Designing a minibinder against the UPF0102 protein SMC1_02305

The target is the bacterial UPF0102 protein SMC1_02305.

Target sequence: MRSCRLGGQHNRALGNAGEELAVRWLTDHGFRVVARNLRTSYGELDVVAEKNGHVHVVEVKTRSGIGYGSPLEAIDHRKQEHLRRSTMAALAAGVPGLTRPTRGIHIDAMSILMSDGAAPCIEFLEDVLA

Starting binder sequence: MSDKEFGRELAKLIAEMLKKNSGEDISPDDFDFDMGKSGPEVFRDALRALIKIGYEVTLDEGEQIYDLVQAVFKEYEKEKKQ

The predicted pose of the binder on its target:
């Protein structure tokens, strides 16, 4: 599912807007968002959500501008390592609002392209670290 | 089977799966499961033990651990009803 919006900001404000769009999109698509910006000893998780008894850790990338090709790029190896470790640390500590064991653990990616004069373009890809 | 024996059997199953998947030398002794807890709590304890020793569990391995905990608890609950 995709819709496009252009925004020209490269800072905290752009990231905050992207995270709000991500939470809204996930909620509209049947996820229950249980945590945002969850800090762990290994790093921060952007969004933690649950759907059908599965936990989805969603990495959110917000960009501005127009480009060809996929807005989703491979997460580099070091970032992948940090995401996996942060996910396990969060699950071990118990995520607030997540009171049940998960049937599955997923790390997903969401790319949000902010576009001037158009709706944001959102792409969601599950299990990017499988 | 006693509570301790069930906890030890679960630890063996998890360690064997992880050694097969990673080749790393994981010992059942790295786990100390309390079968008096709920299955969900024991799942968290398994992940906590692995994080403590620096083992990086794959996403697929997390699901396998979850399934193993459920299976062992199913047998454990059957024996407690006898």
């Amino acid at each position: 599912m995709r819709s496009c919006r252009l925004g020209g900001q490269h800072n905290r404000a752009l990231g905050n807007a992207g995270e709000e769009l991500a939470v809204r999109w996930l909620t509209d698509h049947g996820f229950r968002v249980v945590a945002r910006n969850l800090r762990t000893s290994y790093g921060e998780l952007d969004v933690v959500a649950e759907k059908n008894g599965h936990v989805h850790v969603v990495e959110v990338k917000t960009r501005s501008g127009i480009g060809y090709g996929s807005p989703l790029e491979a997460i580099d190896h070091r970032k992948q390592e940090h995401l996996r470790r942060s996910t396990m640390a969060a699950l071990a500590a118990g995520v607030p609002g997540l009171t049940r064991p998960t049937r599955g653990i997923h790390i997903d990616a969401m790319s949000i392209l902010m576009s001037d004069g158009a709706a944001p373009c959102i792409e969601f890809l599950e299990d990017v670290l499988a | 089977m006693s509570d301790k024996e069930f906890g030890r059997e679960l630890a063996k199953l998890i360690a064997e799966m992880l050694k097969k998947n990673s080749g790393e030398d994981i010992s059942p002794d790295d786990f100390d499961f309390d079968m008096g807890k709920s299955g969900p709590e024991v799942f968290r304890d398994a992940l906590r033990a692995l994080i403590k020793i620096g083992y990086e569990v794959t996403l697929d391995e997390g699901e396998q651990i979850y399934d193993l905990v459920q299976a062992v608890f199913k047998e454990y609950e059957k024996e407690k009803k006898q």

Every structure and binding effect described here is predicted by computer, and none has been measured in a laboratory.

Problem. Evaluate the binder mutant R48G with K81Q: is it predicted to be better than the starting design, worse, or equivalent?

Solution. Much better, and it becomes the current lead. The starting design cannot be placed reliably on the target, but this mutant can. G48, in the binder's second helix, just grazes target A92, while Q81, in the third, makes no lasting contact. Removing a long, charged arginine may let the helix approach the target, though neither substitution is tested alone.

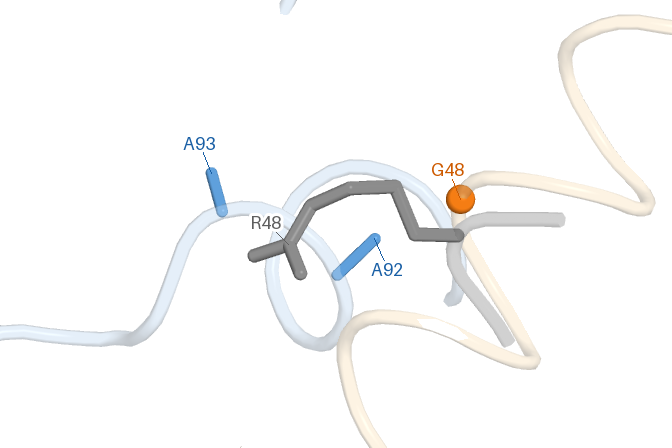
R48G near target A92 and A93, with the old side chain in gray, the new one in orange and target residues in blue. Dashes in these pictures mark polar contacts in a single prediction; a bond that most other predictions lack is treated as absent in the text.

Problem. Going by the predictions, should G48I with E56V be avoided?

Solution. Yes, modelled binding drops sharply, and no dependable pose remains. In the current lead, the binder's loop residue E56 forms a salt bridge with target R85, which valine cannot do. Isoleucine also restores bulk beside target A92. Either substitution could be responsible.

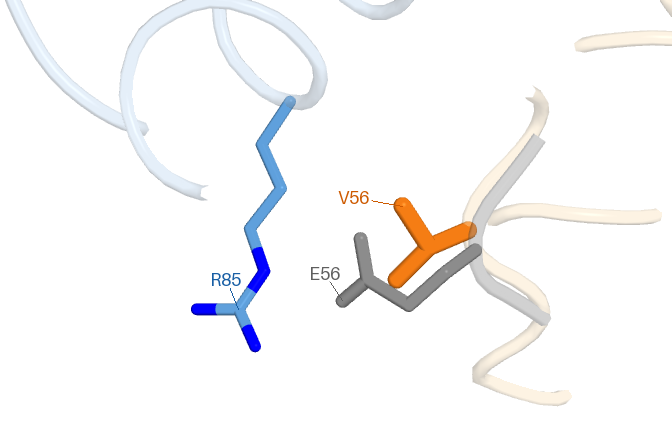
E56V laid onto the current lead's pose, beside target R85.

Problem. Say we engineered R44H and I51Y into the binder. Gain, loss, or no real change in predicted binding?

Solution. A large loss, with the binder's placement now uncertain. Both positions lie in the second helix, where R44 rests against target A92 and I51 against target Y42 and M88. Histidine lacks arginine's reach, and tyrosine may be too large for the space isoleucine fills.

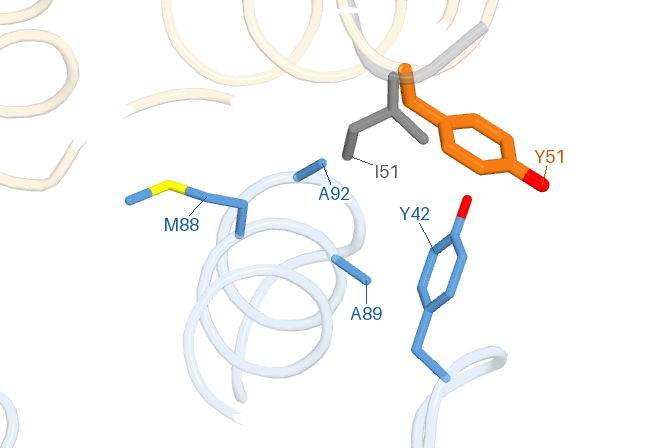
I51Y laid onto the current lead's pose, among target Y42, M88, A89 and A92.

Problem. Is the computed effect of E63F on affinity positive, negative, or null?

Solution. Strongly negative, leaving no trustworthy pose. E63, in the binder's third helix, lies against target G104 and I105 and hydrogen bonds to the I105 backbone. A phenyl ring cannot supply that bond, which suggests that this exposed stretch of backbone needs a polar partner.

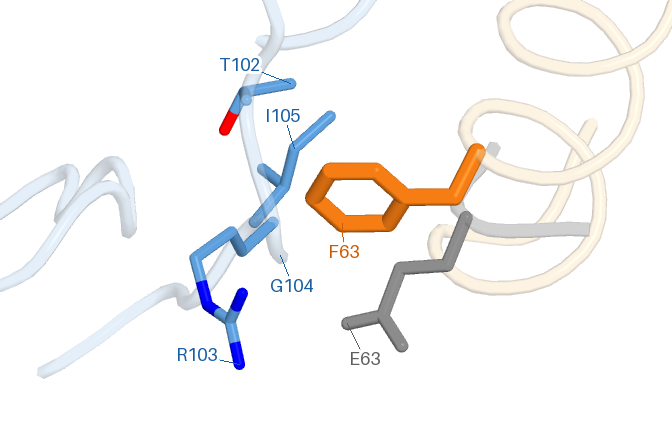
E63F beside target T102, R103, G104 and I105.

Problem. Is I51Q with L59F expected to be affinity-enhancing or affinity-reducing?

Solution. It is expected to be strongly reducing, and the mutant finds no convincing position. Glutamine puts a polar amide where I51 meets target Y42 and M88. L59, in the binder's third helix, nestles against the target strand at I105, H106 and I107, and against A130, where a rigid ring may fit poorly. The two effects cannot be separated.

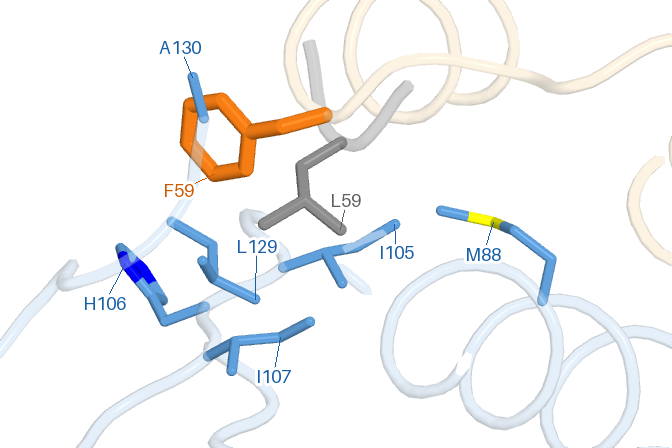
L59F laid onto the current lead's pose, near target I105, H106, I107 and A130.

Problem. We would like to know whether L47F with E56G should be considered a predicted downgrade from the current lead.

Solution. Yes, a severe downgrade, without a reliable pose. L47, in the binder's second helix, sits against target M88, L91 and A92, a hydrophobic helical face that phenylalanine might crowd. Glycine at 56 gives up the salt bridge to target R85 and may loosen the loop as well.

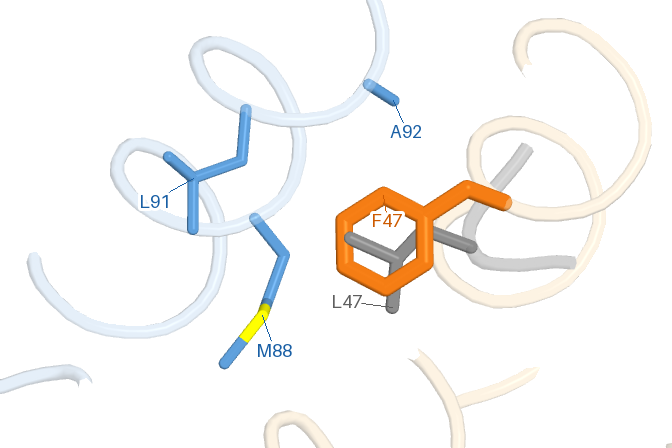
L47F against target M88, L91 and A92.

Problem. Evaluate P40F: predicted to be a better binder, a worse binder, or equivalent?

Solution. A worse binder, so the current lead stands. P40, in the binder's second helix, has no persistent contact with the target, whereas F40 reaches target T99 and P101. The added contacts do not explain the decline, and they show that touching more of the target need not help.

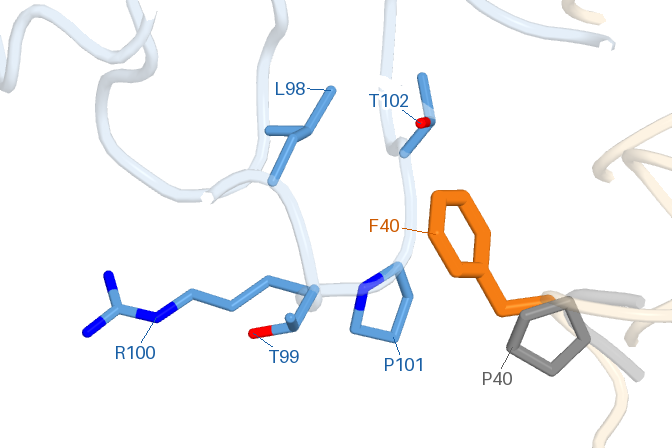
P40F beside the target loop from L98 to T102.

Problem. Should P40F with G62Y be avoided, according to the modelling?

Solution. No, it greatly boosts predicted binding, and both substitutions enter the current lead. G62, in the binder's third helix, only brushes target I105. Y62 spreads across target M88, L91, R103 and I105 and hydrogen bonds to the backbone of T102. Tyrosine seems well suited here, with a ring for the hydrophobic surface and a hydroxyl for the adjoining loop.

F40 now meets target R100 and P101, and binder F43 also reaches P101. Binder E63 trades its contacts with target G104 and I105 for a salt bridge to R103, while binder L47 loses touch with target M88. Since P40F alone is unfavorable, G62Y probably drives the gain, although the two may cooperate.

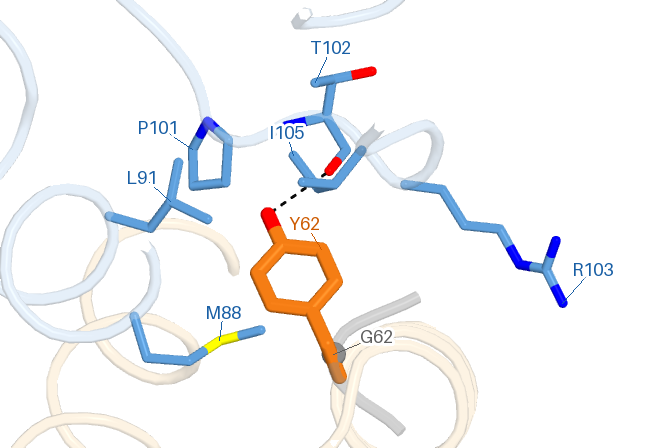
G62Y among target M88, L91, P101, T102, R103 and I105.

Problem. Say we introduced E24K and Y66W. Would the predictions show a gain, a loss, or no real change?

Solution. A large loss. Binder position 24, in a loop, stays clear of the target with either residue. Y66, in the third helix, lies along target P101, T102 and R103, but W66 keeps only P101. Binder L59 slips off target I107 and A130, and Y62 off R103. New contacts from binder F40, L47 and Y62 do not compensate. The larger ring may displace the third helix, though a contribution from the charge reversal at 24 cannot be excluded.

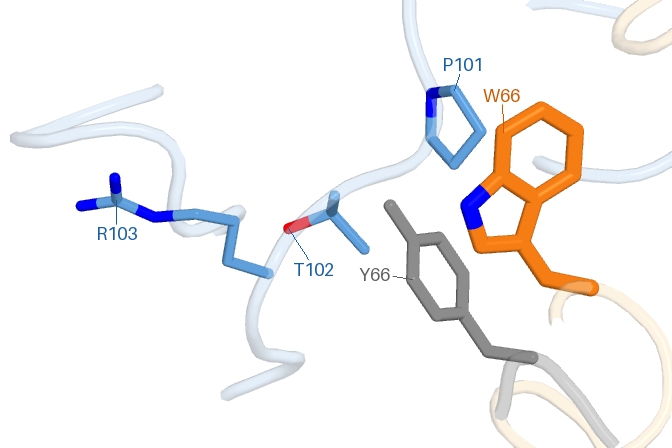
Y66W beside target P101, T102 and R103.

Problem. With Y62 in the current lead, is the predicted effect of E63F on affinity positive, negative, or null?

Solution. Strongly negative. F63 touches target T102 and R103 but cannot keep the glutamate's salt bridge to R103. Binder F43 loses target P101 and binder L59 loses I107 and A130, even as F40 and Y62 pick up T99 and T102, respectively. In both backgrounds phenylalanine removes a polar interaction, which is the likely cost.

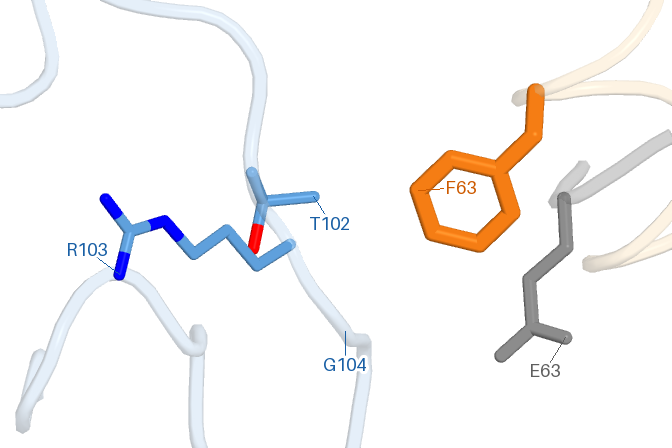
E63F near target T102, R103 and G104.

Problem. Is I51V expected to enhance affinity or reduce it?

Solution. It is expected to enhance it, and V51 joins the current lead. I51 rests on target Y42, M88 and A89. The smaller valine keeps M88 and A89 and engages Y42 through a backbone hydrogen bond. In the binder's neighboring loop, G54 gains a backbone hydrogen bond to target R85, and E56 reaches target R84. Trimming one carbon may let this region settle closer, consistent with the poor showing of the mutants carrying larger tyrosine or polar glutamine here.

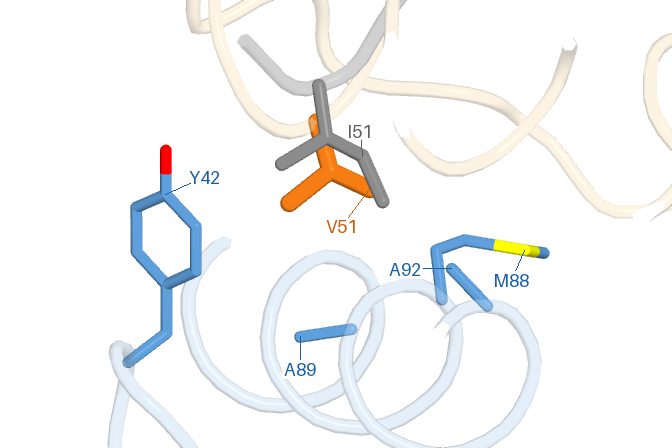
I51V among target Y42, M88, A89 and A92.

Problem. We would like to know, if possible, whether F43Y with Y62E is a downgrade in computed binding.

Solution. Yes, a steep one, and the binder no longer docks convincingly. Glutamate replaces the Y62 ring with a charge beside hydrophobic target M88, L91 and I105, which is probably costly. F43Y also adds a hydroxyl where the binder's second helix meets target P101, so the blame may be shared.

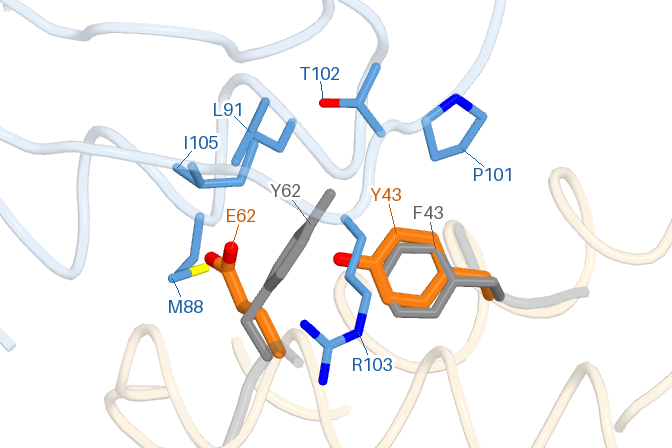
Y62E and F43Y laid onto the current lead's pose, near target M88, L91, P101, T102, R103 and I105.

Problem. Evaluate E56I with Y62K: is predicted binding better, worse, or equivalent?

Solution. Far worse, with no credible pose. Binder E56 now lies against target E81, R84 and R85 and forms a salt bridge with R84. Isoleucine would relieve the like-charge pairing with E81 but forfeit that bridge. Lysine at 62 removes the ring and brings a positive charge near target R103. Either could be damaging.

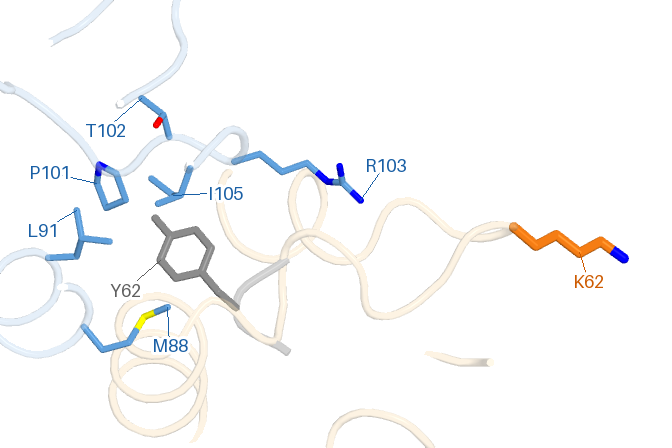
Y62K laid onto the current lead's pose, among target M88, L91, T102, R103 and I105.

Problem. Do the predictions say L59E with Y66H should be avoided?

Solution. Yes, modelled binding falls steeply and the pose becomes unreliable. Glutamate puts a charge where binder L59 meets nonpolar target I105, I107 and A130. Histidine offers a smaller, more polar ring than Y66 to target P101, T102 and R103. Both plausibly weaken the third helix's hold.

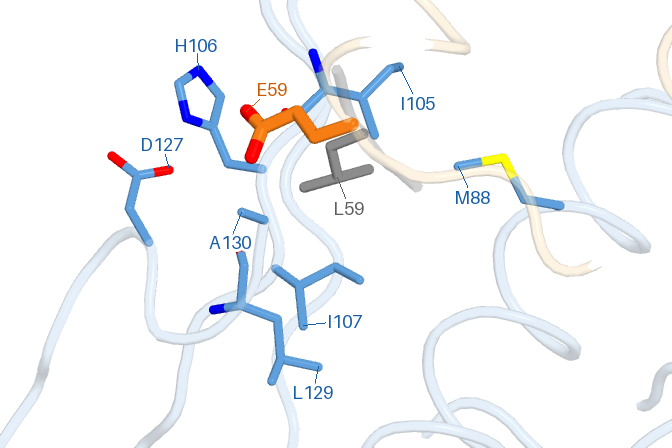
L59E laid onto the current lead's pose, near target I105, I107 and A130.

Problem. Say we built L47F and Y62F into the binder. Predicted gain, loss, or no real change?

Solution. A large loss, and the mutant cannot be positioned with confidence. F62 keeps a ring but lacks the hydroxyl needed for hydrogen bonding to the target's T102 backbone. F47 adds bulk against target M88, L91 and A92. Because L47F also appears in an earlier unfavorable pair, this mutant cannot establish what the hydroxyl alone is worth.

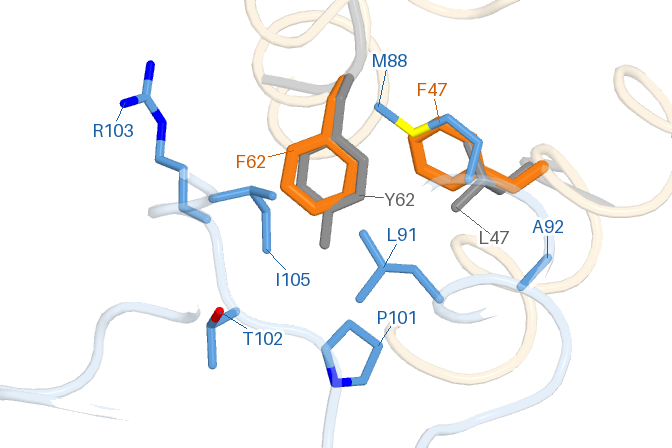
Y62F and L47F laid onto the current lead's pose, near target M88, L91, A92, T102 and I105.

Problem. Is the modelled effect of F43Y with E63D on affinity positive, negative, or null?

Solution. Strongly negative. D63 keeps the salt bridge to target R103 and adds a hydrogen bond to the G104 backbone. However, Y43 loses the contact F43 makes with target P101, as does binder R44, and Y62 loses both its bond to target T102 and its contact with R103. The shorter acid or the added hydroxyl may shift the binder against this loop. Preserving the salt bridge is evidently not enough.

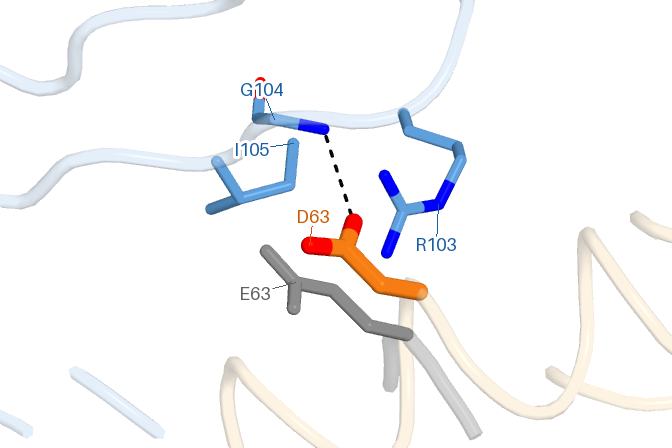
E63D beside target R103, G104 and I105.

Problem. Is Y62M expected to be affinity-enhancing or affinity-reducing?

Solution. It is expected to be strongly reducing, with no well-defined pose. Methionine is hydrophobic, but it has neither the flat ring that covers target M88, L91, R103 and I105 nor the hydroxyl for T102. As a lone substitution, it shows that the current lead depends on Y62, apparently for more than hydrophobicity.

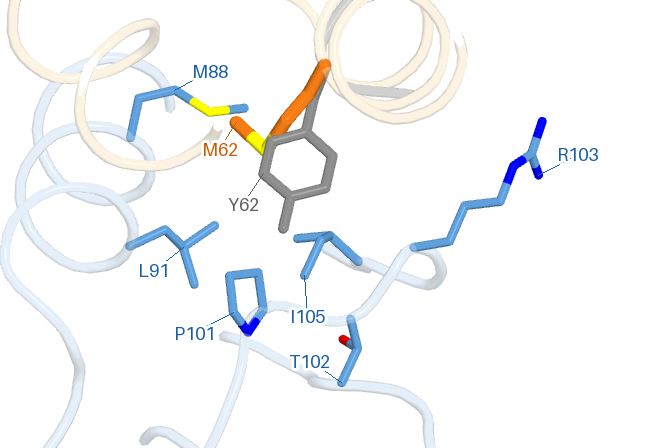
Y62M laid onto the current lead's pose, among target M88, L91, T102, R103 and I105.

The best design overall carries P40F, R48G, I51V, G62Y and K81Q. It has a confidently modelled interface and is predicted to bind far better than the starting design.

Final binder sequence: MSDKEFGRELAKLIAEMLKKNSGEDISPDDFDFDMGKSGFEVFRDALGALVKIGYEVTLDEYEQIYDLVQAVFKEYEKEKQQ

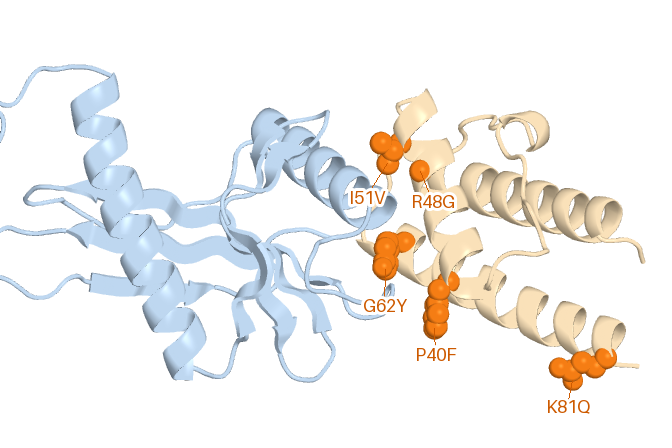
The whole final complex, with the target in pale blue, the binder in pale orange and side chains that differ from the start as orange spheres.

The predictions favor a binder that covers the target's hydrophobic surface with closely fitted side chains. The clearest preferences are tyrosine at binder position 62, spanning target M88, L91 and I105 while bonding to the T102 backbone, and a compact valine at 51, against target M88 and A89. More tentatively, since the evidence comes from paired substitutions, they favor leucine at 47 for the target helix, leucine at 59 for target I105 and I107, and glycine at 48 beside target A92.

Around this core, the favored design pairs acids with the target's arginines, binder E56 with R84 and binder E63 and D67 with R103. Binder F40, F43, R44 and Y66 gather around target P101, although F40 is favorable only in the company of Y62. The predictions argue against replacing Y62 or putting phenylalanine at 63. With less certainty, they also discourage charges at 59, extra bulk at 47, 48, 51, 59 or 66, a hydroxyl at 43, and removal of the acid at 56.